# Fitting a minibinder to a Leisingera invasion protein

How does a small protein hold onto a surface made mostly of strands and loops, where greasy side chains lie among charged ones? Covering nonpolar groups releases water, but any charge or hydrogen-bonding group covered along with them needs a new partner. This is the problem that an invasion protein from an unclassified Leisingera poses for an 81-residue minibinder.

The target sequence, which may be one domain of the protein: MFKVLVAATAMVVLATASQAKPKQVAKHSNWSVLCDRKTGECSATQKLRAAGKDTIEISGFPVQAGEAAAGLEITVPGNALLKPGITISIDGGTLLGYDYTVCQKSRCLIQLGLTKKTLKKYLSGKTGEIHYYLFDDPYVHRTARFSLSGFSAAFADVEHRAGPRRVHSH

The starting binder: SSRSIRFKVKLYANDKDYYYSSIIFADAPKDSKSNFSSLIKFFLFFLKRLLSFFSSSSFSLTVTVIVEDDDDDKDYDARLG

Here is the predicted structure of the unmutated complex.
Amino acid sequence: MFKVLVAATAMVVLATASQAKPKQVAKHSNWSVLCDRKTGECSATQKLRAAGKDTIEISGFPVQAGEAAAGLEITVPGNALLKPGITISIDGGTLLGYDYTVCQKSRCLIQLGLTKKTLKKYLSGKTGEIHYYLFDDPYVHRTARFSLSGFSAAFADVEHRAGPRRVHSH
Amino acid sequence: SSRSIRFKVKLYANDKDYYYSSIIFADAPKDSKSNFSSLIKFFLFFLKRLLSFFSSSSFSLTVTVIVEDDDDDKDYDARLG
């Protein structure tokens, strides 16, 4: 039985002239700090190739909202089998399941939030695993292993760049 | 036990409707409280990033926040086989 809390409707009209490639401003072992050239917003990003040449991208960024301590965005190949979603574990620990957010042509996106508890596992962990399926070969359980080496440093770097706003030039 | 918090979004763009959902917290404690304004802040963070995923000059959005009590152990989810 599900509980539905609130529906809110907003119309947002945005004129998007271009999508600038993000700028790499730092590298911490296996994690890069990428910043949006227009907004200056940054993330800690790892791009990897899983077995079978699957391109996987993981981006983490701080979020201070409610129970969230971080946001995480993951892309997997566009031919992802959607119904199972993905699961993630850190250092062989508890599997956490997530739904796909949207798929376009070459990639599918998962947006998720990390609680303080789960973020701490990423910050102190060594290896993560993302488990997924592709519809081309739906019986094959696929695993993308990613390194957490440098994640804590990259995440802290991102936090530093999102620090106190400059109200006046100093 | 734990609970899940999910956003459901209807996005109108490029003369089409898009529907998606996302589990925001798969391990939120049942006794914790997420007030509505905190959930909206978190949604706005993701909304901005989601819009960059689409190539469109205009959007119309409907957002529903769903909180699900999940009494199942998240160690292994049946969705994964």

All structures and binding outcomes here come from computer prediction, and none has been measured at the bench. Every swap changes the binder, and each round is compared with the best design so far, initially the starting binder.

## Round 1: F25L

F25 sits in the binder's second strand. The starting design has no reliable placement on the target, so this ring has no known partners. Assume F25L is introduced. Is binding predicted to drop?

No, it is predicted to stay about level. The leucine version cannot be placed reliably either, so no contacts are available to interpret. The starting design stays.

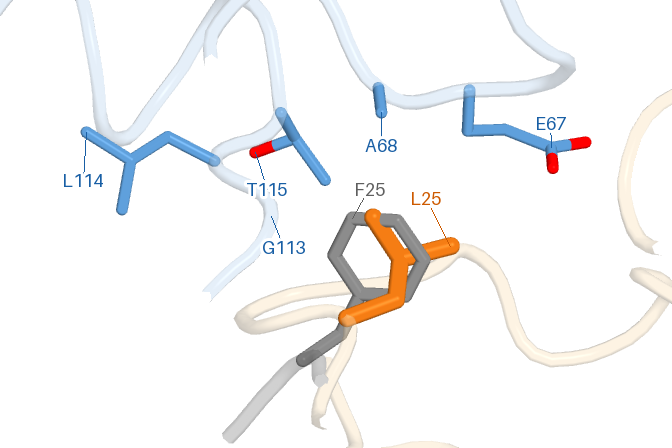
F25L beside target E67, A68, G113, L114 and T115, with the old side chain gray, the new one orange and the target's residues blue. Here and below, any dashes link polar atoms that lie close in one sampled model; only those that persist from model to model count as bonds in the text.

## Round 2: F45I and F54L

Both phenylalanines belong to the binder's helix, and neither has an established contact. Does the variant with F45I and F54L enhance binding?

Yes, it enhances predicted binding, and a definite pose emerges. I45 rests against target V63, while L54 meets target V102 and shares a backbone hydrogen bond with Q104. Smaller aliphatic side chains may let the helix settle against these valines more easily than rigid rings do, though neither swap can be credited alone. Both are carried forward.

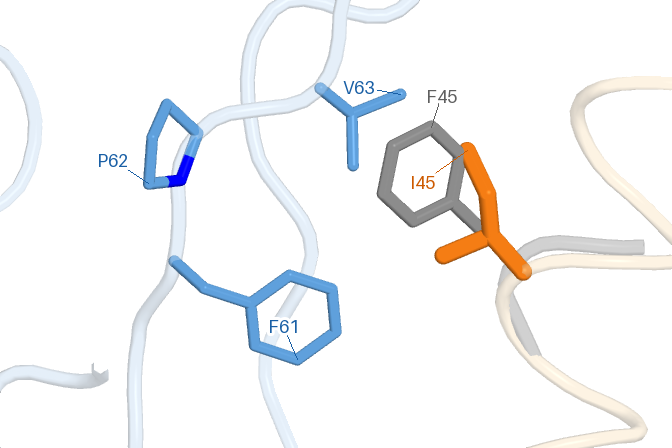
F45I with target F61, P62 and V63.

## Round 3: P29K and S56M

These swaps fall in binder loops, where P29 lies against target E67 and S56 grazes T16 and Q104. Do P29K and S56M together loosen the binder's hold?

No, the predicted hold is about the same. K29 finds no lasting partner, despite the nearby glutamate, and M56 only brushes target T16 and A17. The pose moves, costing binder I23 and I24 their contacts with target Q111, Y98 and G113. The contacts do not explain why these losses are tolerated. Neither swap is kept.

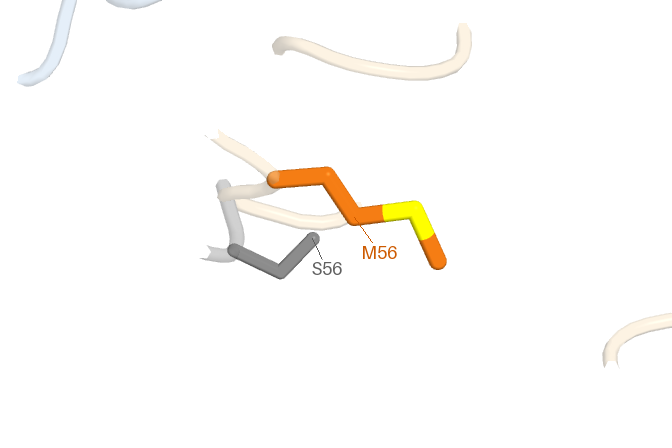
S56M, with the old binder laid onto the new pose and no target residue near enough to draw.

## Round 4: Y20H

Y20, in the binder's second strand, makes glancing contact with target Y100 and T101. Is binding worse or better with Y20H?

Neither; predicted binding is essentially unchanged. H20 still skims T101. Elsewhere, binder F25 gains target E67 and binder T64 gains target L5, while binder F42 leaves target V63. A ring so lightly engaged probably has little to lose by shrinking. Y20 remains.

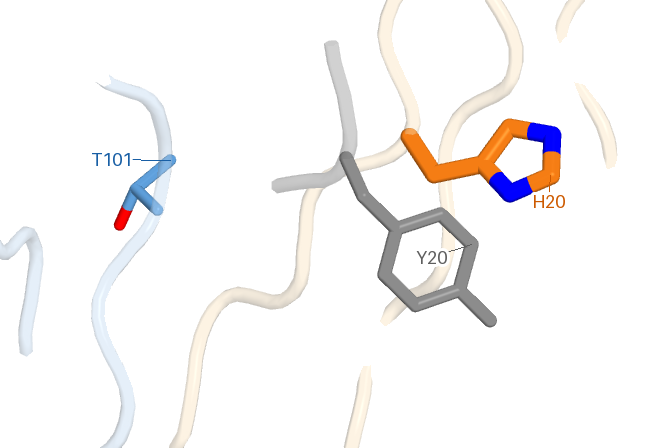
Y20H with target T101.

## Round 5: L54E

Binder L54 covers target V102 from the helix and has a backbone hydrogen bond with Q104. What is the predicted effect of L54E on binding?

Negative. The binder no longer has a dependable pose. Glutamate can offer the same backbone groups, so the side chain is the likely trouble: a carboxylate pressed against valine gives up water and gets no polar partner in return. Leucine stays.

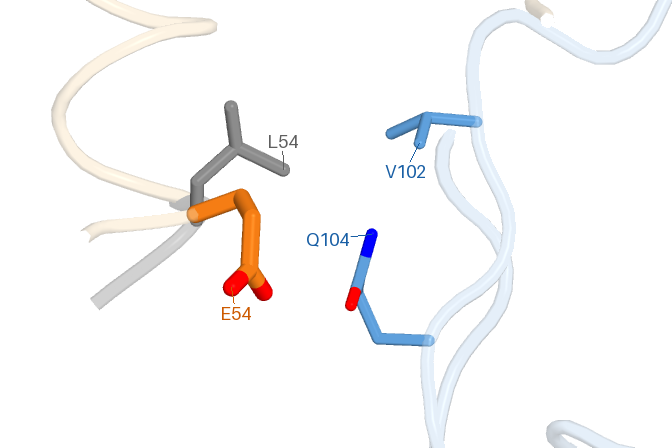
L54E with target V102 and Q104.

## Round 6: R49L

R49, on the binder's helix, lies against target F61 and E73 and forms a salt bridge with the latter. Suppose R49L is made. Is binding predicted to fall?

Yes, it is predicted to fall, and the placement becomes uncertain. Arginine seems to do two jobs here, offering its hydrocarbon stem to the aromatic ring and its charged tip to the glutamate. Leucine could do only the first. R49 is retained.

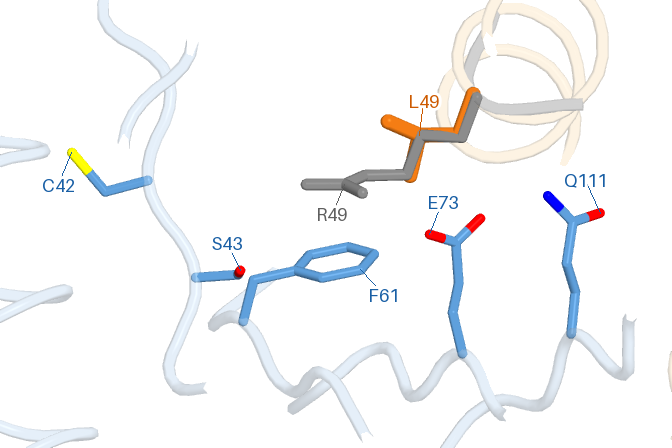
R49L with target C42, S43, F61, E73 and Q111.

## Round 7: F53Y

The ring of F53, on the binder's helix, contacts target V102, R107 and L109. Does the F53Y variant strengthen binding?

Yes, it strengthens predicted binding. Y53 keeps V102 and L109 and adds a hydrogen bond to the backbone of R107. Tyrosine plausibly suits the rim of a greasy patch, where its ring covers carbon and its hydroxyl can reach a polar group. The binder's second strand also adjusts: S21 gains a hydrogen bond to target D99, I23 trades Q111 for Y98 and D99, and I24 leaves Y98. F53Y joins the best design so far.

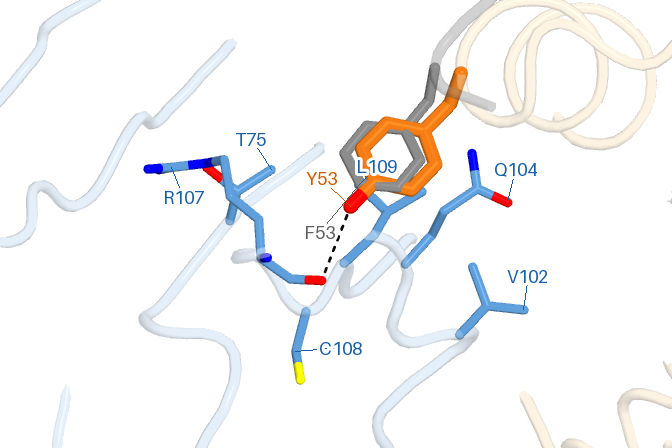
F53Y with target T75, V102, Q104, R107, C108 and L109.

## Round 8: D72Q

D72, in an acidic binder loop, touches target M1. Does D72Q weaken the binder's grip?

Yes, the predicted grip is weaker. Q72 only grazes target L96. Binder Y76 picks up target T87, but binder S21, S32 and S38 lose target D99, E67 and A65, respectively. Removing the charge may alter how the loop sits, though the local contacts do not account for these scattered losses. D72 stays.

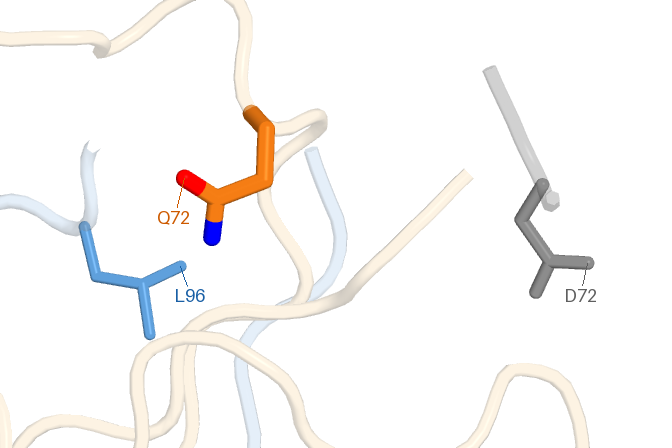
D72Q with target L96, the old binder laid onto the new pose.

## Round 9: Y18N

Y18, in the binder's second strand, leans on target V102 and hydrogen-bonds to Q104. Does predicted binding come out better or worse with Y18N?

Worse. N18 holds no persistent contact, the binder changes position, and its Y20, S21 and I23 lose target T101, D99 and Y98. Asparagine can form hydrogen bonds, but it probably lacks the reach and nonpolar area to replace tyrosine here. The swap is dropped.

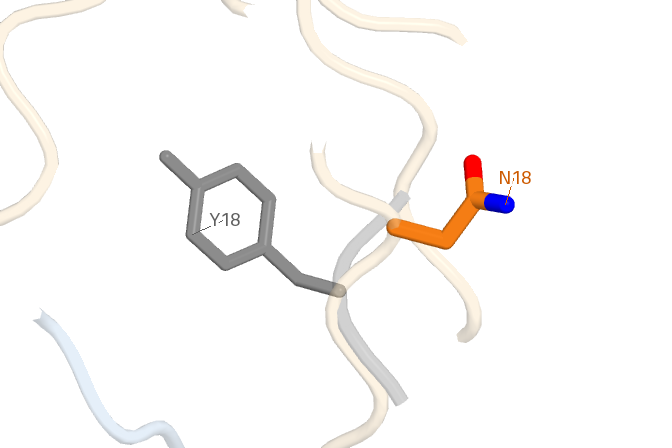
Y18N, with the old binder laid onto the new pose and no target residue close enough to show.

## Round 10: S22T

S22, farther along the same binder strand, hydrogen-bonds to the backbone of target Q111. What effect is S22T predicted to have on binding?

Neutral. T22 rests against Q111 without that hydrogen bond. Binder S21 gains contact with target D99, while binder F25 loses G113 and L114, and binder S38 loses A65. The added methyl group appears to exchange one modest interaction for another. Serine is kept.

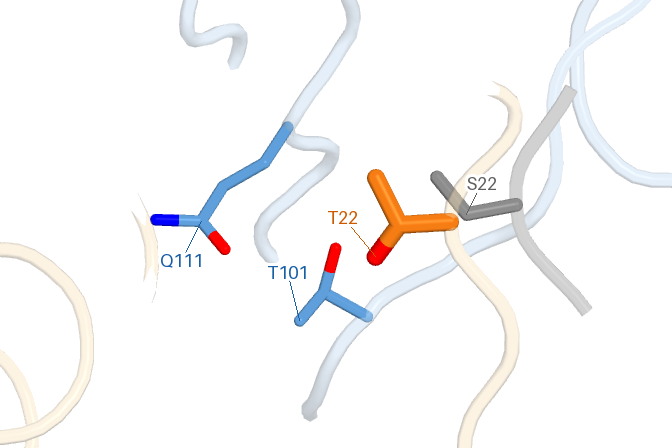
S22T with target T101 and Q111.

## Round 11: S57D

S57, in the loop after the binder's helix, brushes target V13, L14 and A15. Assume S57D is introduced. Is binding expected to decline?

No, it is expected to stay roughly level. D57 still skims L14 and A15, although binder L54 loses its contact with target Q104. With so little contact, the new charge can probably remain in water, unlike a charge at position 54. The best design so far is unchanged.

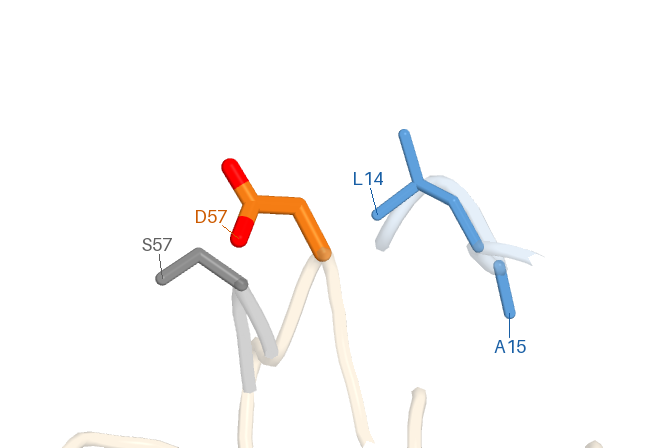
S57D with target L14 and A15.

## Round 12: S56M

S56M is now tried alone, in a binder carrying Y53. The loop serine lightly touches target L14 and T16. Does this variant improve binding?

No, it reduces predicted binding. M56 merely grazes T16. Binder D27 gains target T115, but binder S38 leaves A65, and the hydrogen bonds from binder S21 to D99 and binder K41 to the Q64 backbone disappear. As in round 3, methionine finds no pocket to fill. That does not explain the different outcome, which may reflect Y53 or the absence of P29K. S56 remains.

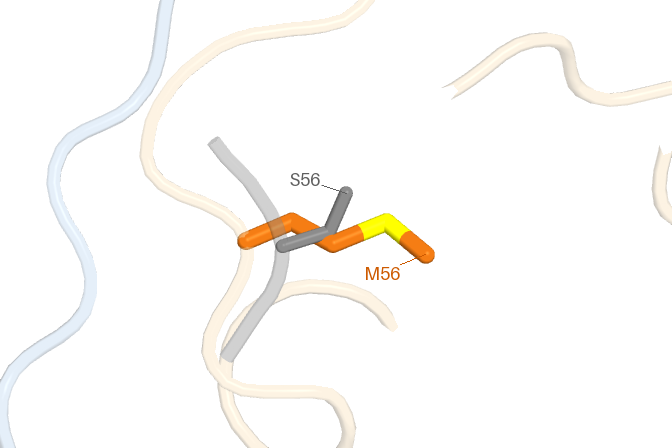
S56M, with no target residue near enough to draw.

## Round 13: F25L

F25L returns, this time in a binder with a settled pose. From the second strand, F25 contacts target E67, A68, G113, L114 and T115. Does the swap reduce how well the binder holds on?

No, the predicted hold becomes firmer. L25 touches the same residues, so the gain may come from a more comfortable fit that lets the strand adjust. Binder Y19 now meets target V102 and hydrogen-bonds to Q104, and binder S21 meets T101. The links from binder Y20 to T101, S21 to D99 and I23 to Y98 are lost.

In round 1 this swap presumably had no stable interface to refine, which shows how much an outcome can depend on the rest of the design. F25L is carried forward.

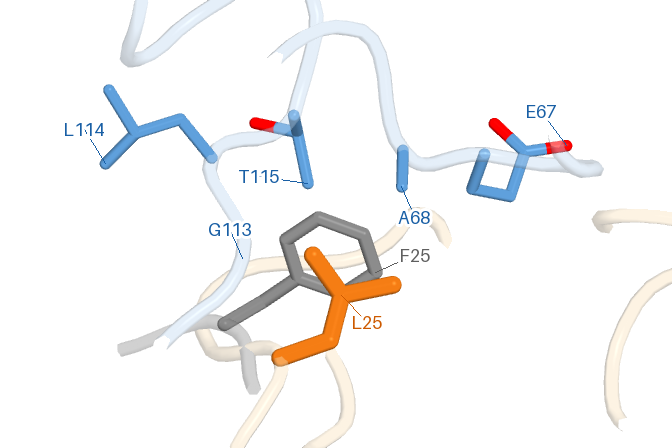
F25L with target E67, A68, G113, L114 and T115.

## Round 14: P29R and L51Y

Binder loop residue P29 lies against target E67, while L51, on the helix, has no consistent target partner. Is binding worse or better with P29R and L51Y?

It is predicted to be far worse, with no trustworthy pose left. Replacing proline may loosen the loop, or tyrosine may crowd the helix's surroundings. Lysine at position 29 is tolerated in round 3, which casts some suspicion on L51Y, but neither swap is tested alone. Both are discarded.

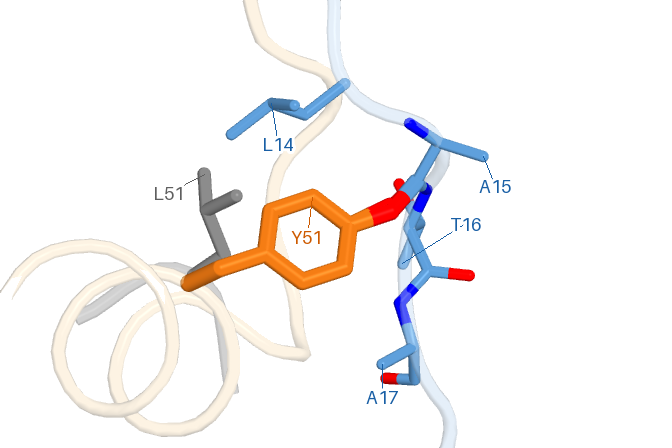
L51Y with target L14, A15, T16 and A17.

## Round 15: S38D and F46M

On the binder's helix, S38 grazes target A65 and G66. F46 contacts target F61, G71, Q111 and L112 and has a backbone hydrogen bond with Q111. What is the predicted effect of S38D and F46M on binding?

Positive. D38 makes fuller contact with A65 and G66, and M46 keeps all of the ring's interactions except the one with L112. Binder S34 gains a hydrogen bond to the backbone of target E67, while binder Y19 loses its bond to Q104 and binder I66 leaves target L5.

Aspartate often stabilizes the start of a helix, and flexible methionine may follow the target's surface better than a ring. Either or both could be responsible, and both are kept.

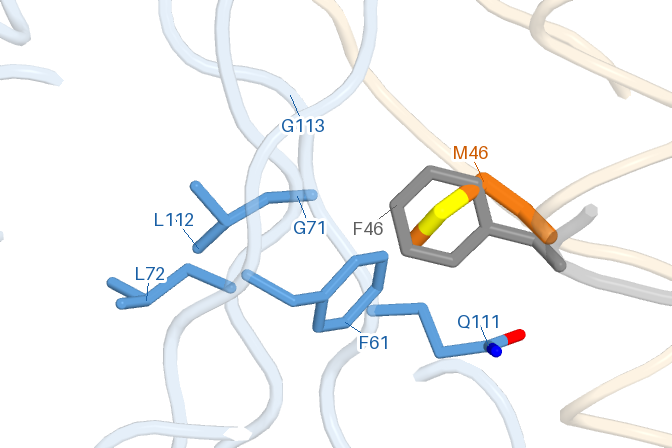
F46M with target F61, G71, L72, Q111, L112 and G113.

## The resulting design

The round 15 binder is the best overall, carrying F25L, S38D, F45I, F46M, F53Y and F54L. It is predicted to bind far better than the start, and its interface is modelled with confidence.

Its sequence: SSRSIRFKVKLYANDKDYYYSSIILADAPKDSKSNFSDLIKFFLIMLKRLLSYLSSSSFSLTVTVIVEDDDDDKDYDARLG

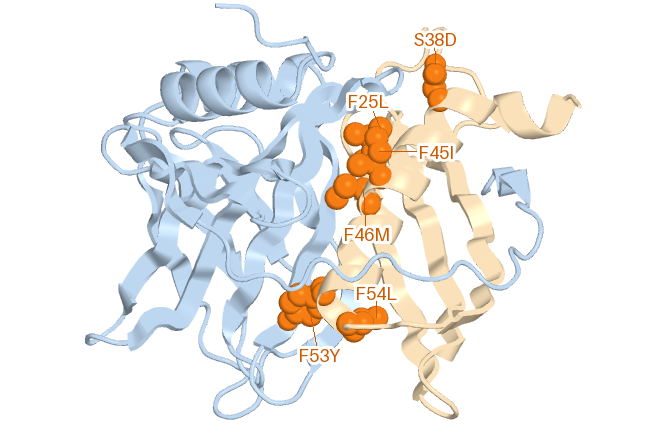
The whole final complex, with the target pale blue, the binder pale orange and the side chains that differ from the start as orange spheres.

## What this target wants from a binder

The predictions favor a helix that presents moderately sized nonpolar side chains: binder I45 against target V63, M46 against F61 and G71, and L54 against V102. These all replace phenylalanines, though each arrives in a paired swap. Rings still have a place, with binder F42 against target A68 and G113, and Y53 against V102 and L109. The hydrogen bond that accompanies Y53's arrival is absent from the final model, so its lasting role is uncertain.

Beside the helix, the predictions favor a strand that hydrogen-bonds to target D99, T101 and G113 through binder positions 21, 22 and 24. Leucine is preferred at position 25 once the pose is established, and tyrosine is preferred to asparagine at 18. Another binder strand, spanning positions 61 to 67, makes backbone bonds with target K3, L5 and A10, although no swap tests it.

Charges are favored where they have partners. Binder R49 with target E73 has the most direct support, and the final model also pairs binder R6, D27 and K48 with target D99, K117 and E41.

The predictions argue against an acid at binder position 54, leucine at 49, asparagine at 18, glutamine at 72, methionine alone at 56, and P29R combined with L51Y. The swaps tried at positions 20, 22 and 57 make little predicted difference. Overall, the favored binder fits nonpolar side chains closely to the target's greasy patches and keeps its charges paired or in water.